Biochemist: The target is bacterial 2-dehydro-3-deoxygluconokinase: MATNGRRRSHPGSGQSWGAHSVSTKPEALDVLSMGETMALLVAQEPGPLAGVQSFTKRIAGADTNVAIGLARLGFKVGWVSRLGADSFGSYVRTTVEAEGVDTSQVEIDLQRSTGFMLKSRSVDGSDPSIEYYRRGSAASQLSMGHLSTDYALRARHVHTTGITPALSPAARELVAHAMQTLRAAGRSVSFDPNLRPSLWPDTATMRDTLNDLARHADWVLPGIDEGKLLTGQNTPADIAAWYLDRDAKVVVIKQGAQGAYFRTAAGEQGHVPGVPVPVVVDTVGAGDAFAVGIISAQLEGLSWQRALRRANWIASRALQVVGDMEGLPTRAELIAQNLE

The starting minibinder is: MSDDELRYTYSYERTDGDVTARLDLNYSGDDNTAYLEVRKGDGKFVRYGRFPLDDNLTKEEIEELSEEEMEELAEDFLEDHLDEVDELIEKFKQ

Structural biologist: All the structures and effects here are computed predictions, and real binding may differ.

Biochemist: I'm tempted to drop the D30L mutant. Would I miss a better binder?

Structural biologist: Yes, keep it; predicted binding improves. Asp30, in a binder loop, has no lasting contact, whereas leucine rests against the target's Thr149 and Asp150. The binder's Asp31 gains a hydrogen bond to the Asp150 backbone, though it also brings like charges together. Replacing an acid with a nonpolar side chain probably suits this acidic spot. This mutant becomes the parent.

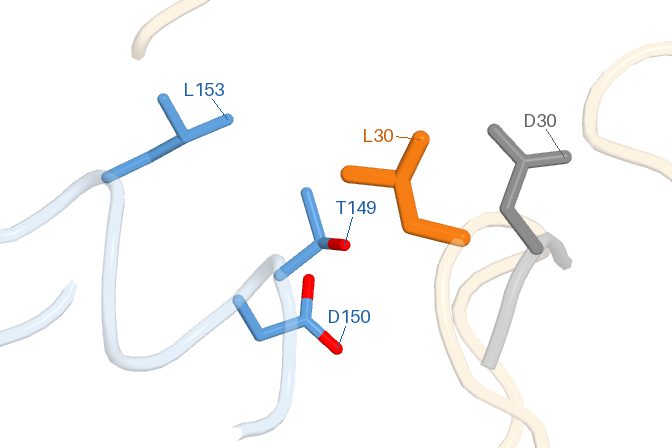
D30L beside Thr149, Asp150 and Leu153, with the old side chain gray, the new one orange and target residues blue. Throughout, dashed lines are the polar contacts of just the one model drawn; a bond that most other predictions lack is treated as absent in the text.

Biochemist: Do D4N and Y12F together make a better or a worse binder?

Structural biologist: Neither; the prediction stays comparable. Loop residue 4 stops grazing the target's Lys25. Position 12, in the first strand, loses its hydroxyl, its hydrogen bond to the target's Gln15 and its packing against Gln15 and Trp17. A backbone hydrogen bond from binder Thr9 to target His20 also goes. These contacts seem dispensable, and the parent stays.

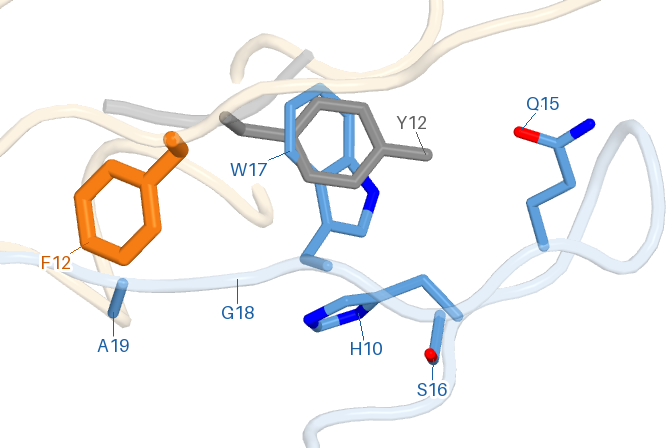
Y12F near target residues Gln15, Ser16 and Trp17.

Biochemist: Judge L25V: does binding drop?

Structural biologist: No, it holds steady in the model. Neither leucine nor the smaller valine at this second-strand position keeps contact with the target. Contacts elsewhere come and go without net benefit, so the swap is left behind.

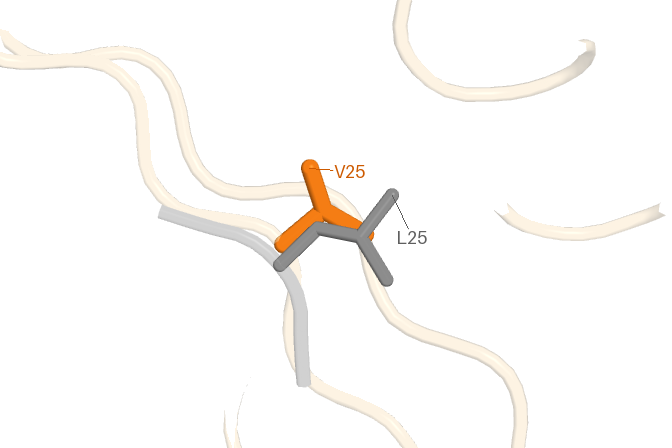
L25V, with no target residue near enough to draw.

Biochemist: Would skipping Y35L with E68Q cost me a better binder?

Structural biologist: No, drop it; predicted binding declines sharply. Tyr35, in the third strand, only brushes the target's Ser148, and leucine loses that touch. Position 68, in the second helix, has no stable contact either way. So little change at the interface doesn't explain the fall. The tyrosine might support the binder's own fold, but neither swap can be singled out.

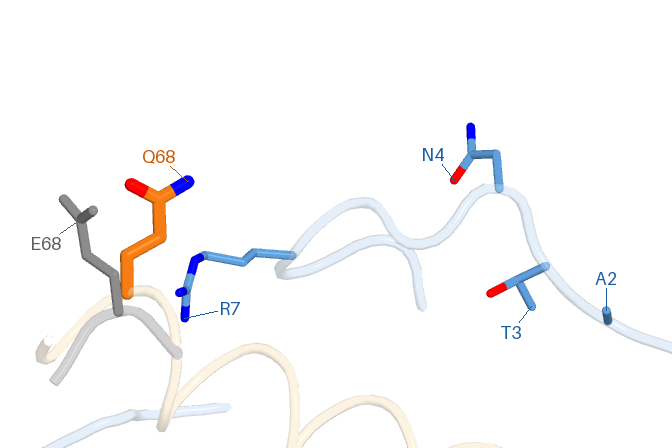
E68Q near the target's Thr3, Asn4 and Arg7.

Biochemist: Is the K44H and E75L mutant better or worse?

Structural biologist: Neither; it is expected to bind comparably. Loop residue Lys44 forms a salt bridge with the target's Glu97, which the mostly uncharged histidine merely grazes. In the second helix, Leu75 lies against the target's Trp17 as glutamate did, and binder Glu71 gains a hydrogen bond to that tryptophan. The salt bridge may be expendable, or its loss offset. We keep the parent.

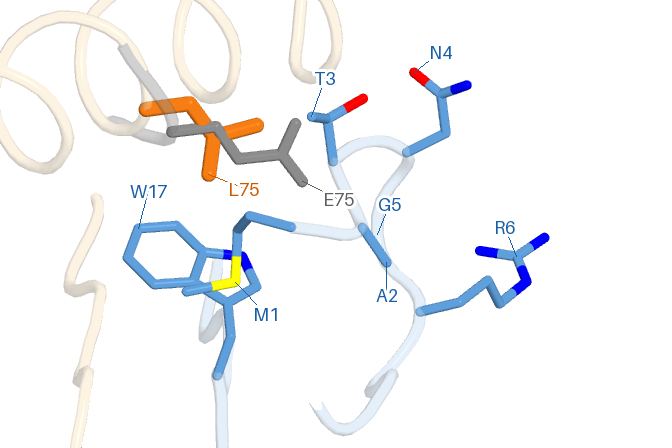
E75L near the target's Arg6 and Trp17.

Biochemist: Does binding drop with Y48R?

Structural biologist: Yes, the predicted drop is large. Tyr48, in the fourth strand, lies against the target's Ile108 and Leu110. With arginine, the model cannot place the binder reliably, so there are no new contacts to read. A charged, flexible side chain is probably a poor substitute for a ring on this hydrophobic patch. Tyrosine stays.

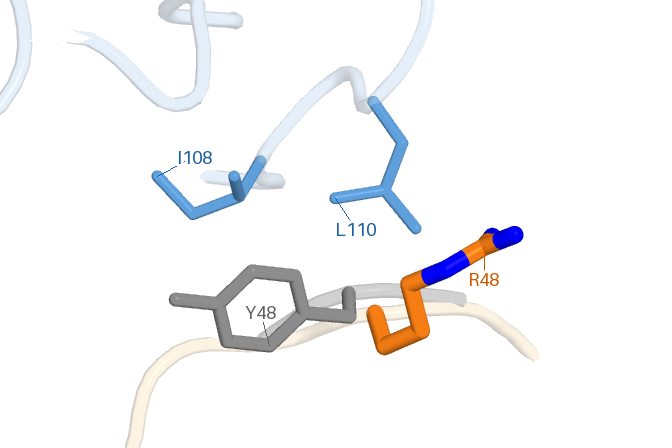
Y48R beside the target's Ile108 and Leu110.

Biochemist: If I leave out D3L, do I miss an improvement?

Structural biologist: No, predicted binding is about the same. Asp3, in the opening loop, leans on the target's Lys25. Leucine instead reaches the target's Pro26, Leu153 and Arg154, and binder Met1 joins it on Leu153. The extra nonpolar contact brings no clear gain, perhaps because chain ends are mobile. The parent is unchanged.

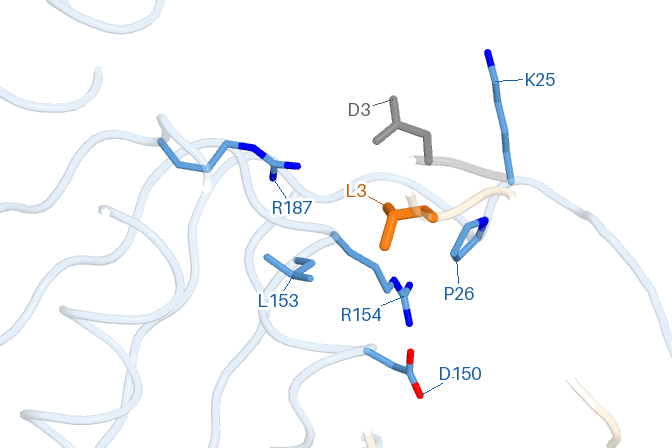
D3L among target residues Lys25, Pro26, Leu153 and Arg154.

Biochemist: Better or worse with V46I and L82V?

Structural biologist: Neither, by prediction. In the fourth strand, the larger Ile46 keeps valine's contact with the target's Ile108 and adds Arg93. Helix position 82 stays off the target. Elsewhere, the binder loses some packing on Trp17 and a backbone hydrogen bond to Gly14, possibly cancelling any gain. Neither swap is kept.

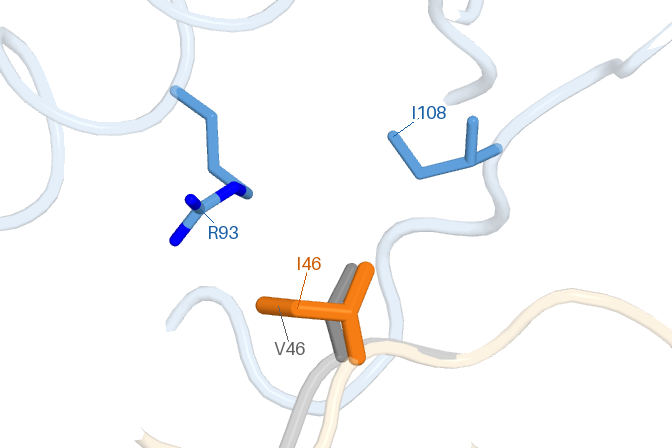
V46I beside the target's Arg93 and Ile108.

Biochemist: Judge E5I: does binding fall?

Structural biologist: No, computed binding holds level. Glu5, in the opening loop, skims the target's Ser23. Isoleucine skims more of it, Ser21 through Thr24 and Asp150, but settles against nothing, which may be why it adds no benefit. The parent stands.

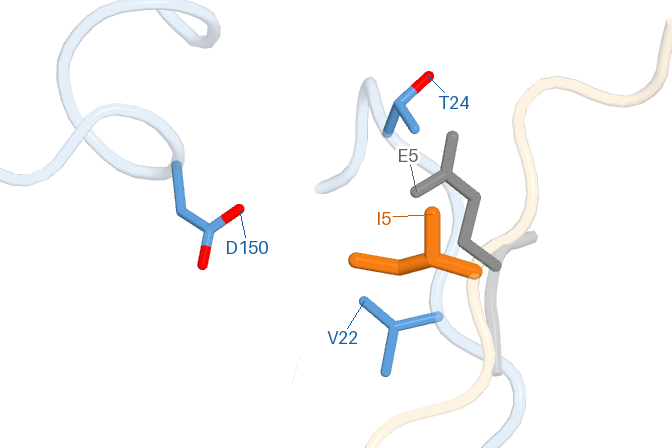
E5I near the target's Val22, Thr24 and Asp150, with the old binder laid onto the new pose.

Biochemist: I'm inclined to drop L30E with E72R. Would I lose a better binder?

Structural biologist: No, drop it; predicted binding declines. Glu30 gives up leucine's packing on the target's Thr149 and Asp150 and puts a negative charge near Asp150. Helix position 72 has no persistent contact before or after. The swaps aren't separated, but lost packing and repulsion at position 30 would fit the earlier gain from removing aspartate there.

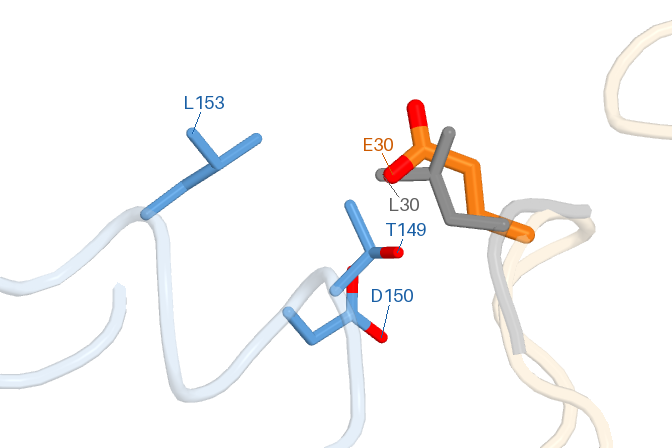
L30E beside the target's Thr149, Asp150 and Leu153.

Biochemist: Do E5S and R7V make it better or worse?

Structural biologist: Neither; modelled binding is comparable, although the binder shifts position. Arg7, in the first strand, gives up its salt bridge to the target's Asp150. Valine instead touches the target's Pro26 and forms a backbone hydrogen bond with Thr24, while Ser5 lightly brushes Thr24 through Pro26. One arrangement apparently substitutes for the other, and we stay with the parent.

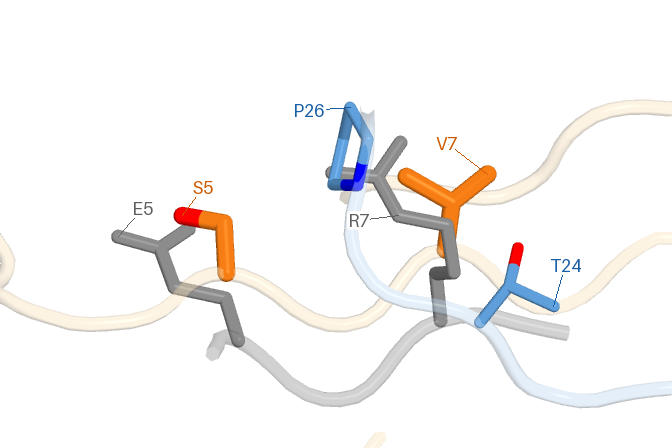
R7V and E5S near the target's Thr24 and Pro26, with the old binder laid onto the new pose.

Biochemist: And R14P: does binding drop?

Structural biologist: Yes, steeply, in the prediction. Arg14 rests against the target's Gln15, and with proline no dependable binding arrangement emerges. In the starting design, this first strand pairs with the target's backbone, including through neighbours Glu13 and Thr15. Proline restricts backbone angles and lacks an amide hydrogen, so it probably distorts the strand. Arginine stays.

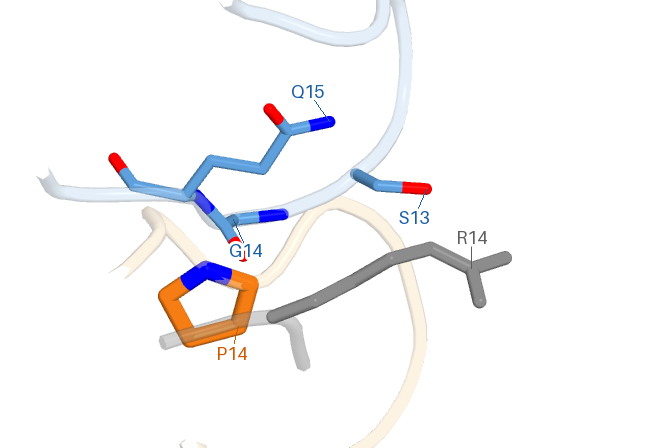
R14P near the target's Ser13, Gly14 and Gln15, with the mutant laid onto the parent's pose.

Biochemist: Would dropping T33I with R50H mean missing a better binder?

Structural biologist: Yes, keep it; it is predicted to bind better. Arg50, in the fourth strand, forms a salt bridge with the target's Glu107 but sits near the like-charged Arg82. Histidine hydrogen-bonds to Glu107 and still fits against the target's Gly145 and His146, without that repulsion. In the third strand, Ile33 just reaches Gly145, where threonine had no regular contact. Charge relief is a plausible reason, though either swap could contribute. This is the new parent.

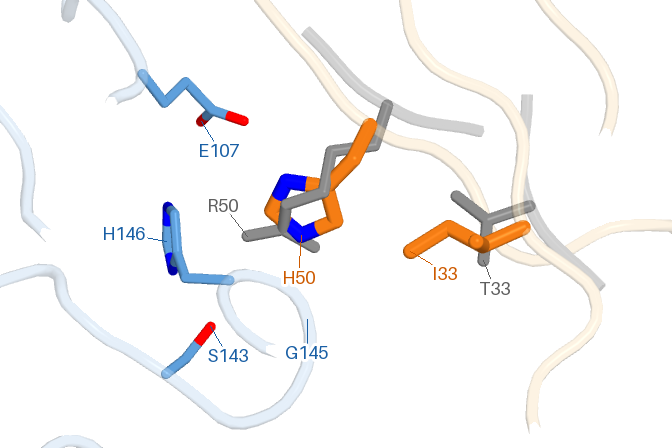
R50H and T33I near the target's Glu107, Gly145 and His146.

Biochemist: Is S11G with R14K a better or a worse binder?

Structural biologist: Neither; the prediction is similar, with the binder repositioned. Ser11's backbone hydrogen bond to the target's Gly18 gives way to glancing contacts with Ser16 and Trp17, perhaps because glycine loosens the strand. Lys14 loses arginine's contact with the target's Gln15. That loss is tolerated here, suggesting proline's problem is the backbone. Neither swap carries forward.

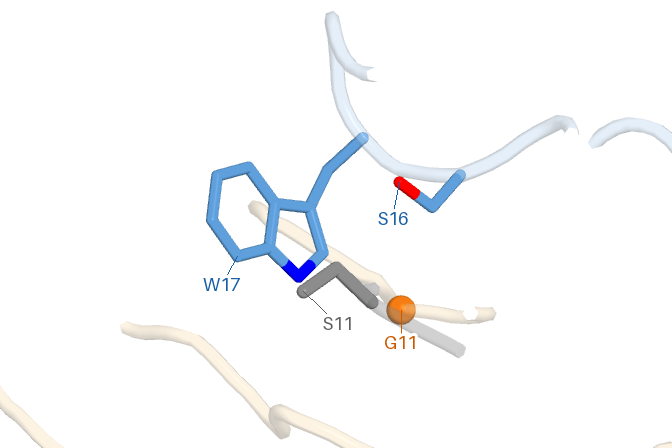
S11G near the target's Ser16 and Trp17, with the old binder laid onto the new pose.

Biochemist: Judge Y10F with V46L: does binding drop?

Structural biologist: No, predicted binding climbs. Tyr10, in the first strand, lies against the target's Trp17 and Ala19, while phenylalanine only grazes Ala19. Position 46 moves from the target's Ile108 to Arg93, whose long hydrocarbon stem may suit leucine. However, Ile46 also reached Arg93 in a mutant that gained nothing, so the contacts don't fully explain this. Both swaps enter the parent, with credit unresolved.

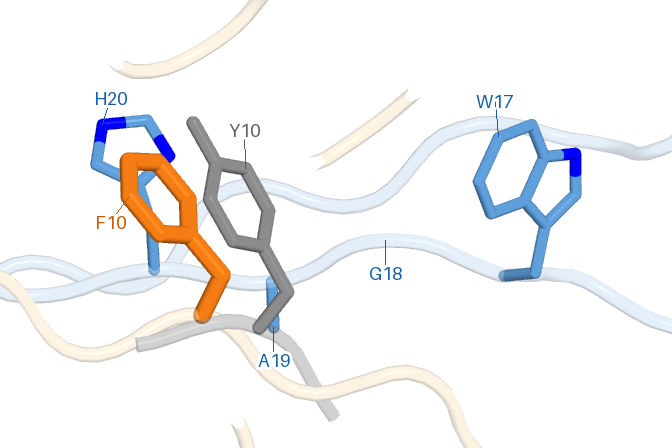
Y10F near the target's Trp17, Gly18 and Ala19.

Biochemist: Can I drop Y12F with E75F without missing an improvement?

Structural biologist: Yes, it is expected to bind about the same. Phe12 keeps tyrosine's contact with the target's Trp17 and adds Gln15. Phe75 meets Trp17, as glutamate does. Again the hydroxyl at position 12 looks unnecessary, but the parent stays.

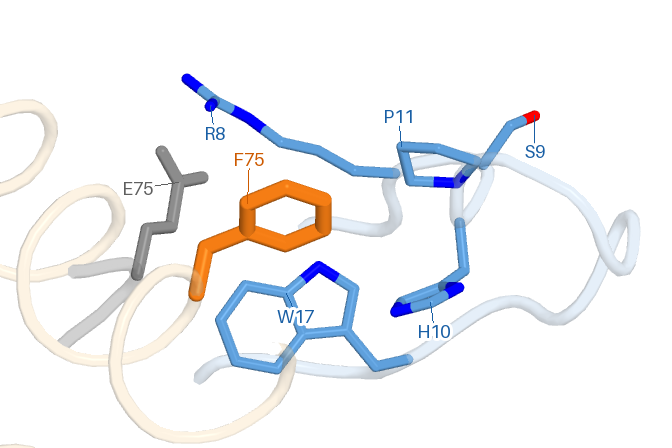
E75F near the target's Arg8, His10 and Trp17.

Biochemist: Is E75F alone better or worse?

Structural biologist: Neither; computed binding stays comparable. The ring contacts the target's Arg8 as well as Trp17, and binder Glu71 gains a hydrogen bond to Trp17. Glutamate, leucine and phenylalanine at position 75 all reach that tryptophan, so the site appears permissive. Glutamate stays.

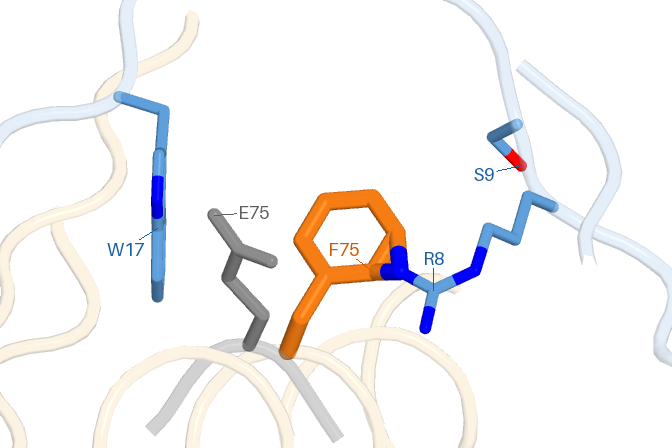
E75F beside the target's Arg8, Ser9 and Trp17.

Biochemist: Which design comes out best overall?

Structural biologist: The one carrying Y10F, D30L, T33I, V46L and R50H. Its interface is confidently modelled, and its predicted binding is far better than the starting design's: MSDDELRYTFSYERTDGDVTARLDLNYSGLDNIAYLEVRKGDGKFLRYGHFPLDDNLTKEEIEELSEEEMEELAEDFLEDHLDEVDELIEKFKQ

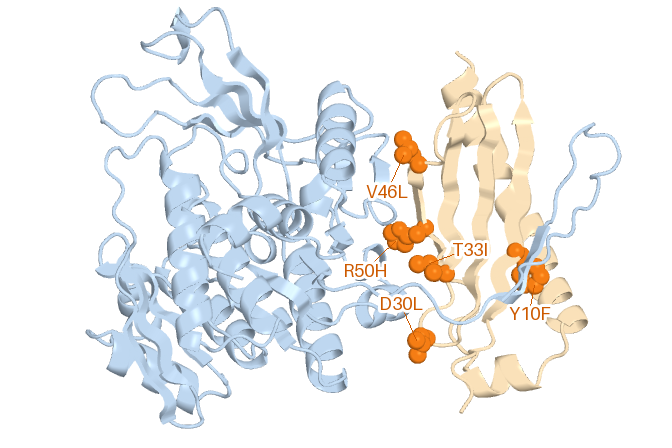
The final complex, with the target pale blue, the binder pale orange and side chains that differ from the start as orange spheres.

Biochemist: What does this target want from a binder?

Structural biologist: The predictions favor a fourth strand with aromatic Tyr48 on the target's Ile108 and Leu110, beside Arg47, which hydrogen-bonds to the target's Gln105 and Ile108 backbone. They favor nonpolar Leu30 against the target's Thr149 and Asp150, with the binder's Arg7, Ser28 and Asp31 supplying polar contacts there. Histidine at 50, facing the target's Glu107, and leucine at 46, facing Arg93, are favored alongside Ile33 and Phe10 respectively, each supported only as part of a pair.

The binder's Tyr12, Glu75 and Leu78 cover the target's Trp17, but more hydrophobic side chains at 12 or 75 bring no clear predicted gain, nor do they at 3 or 5. The model argues against an acid at 30, arginine at 48, proline at 14, and the combination of Y35L with E68Q.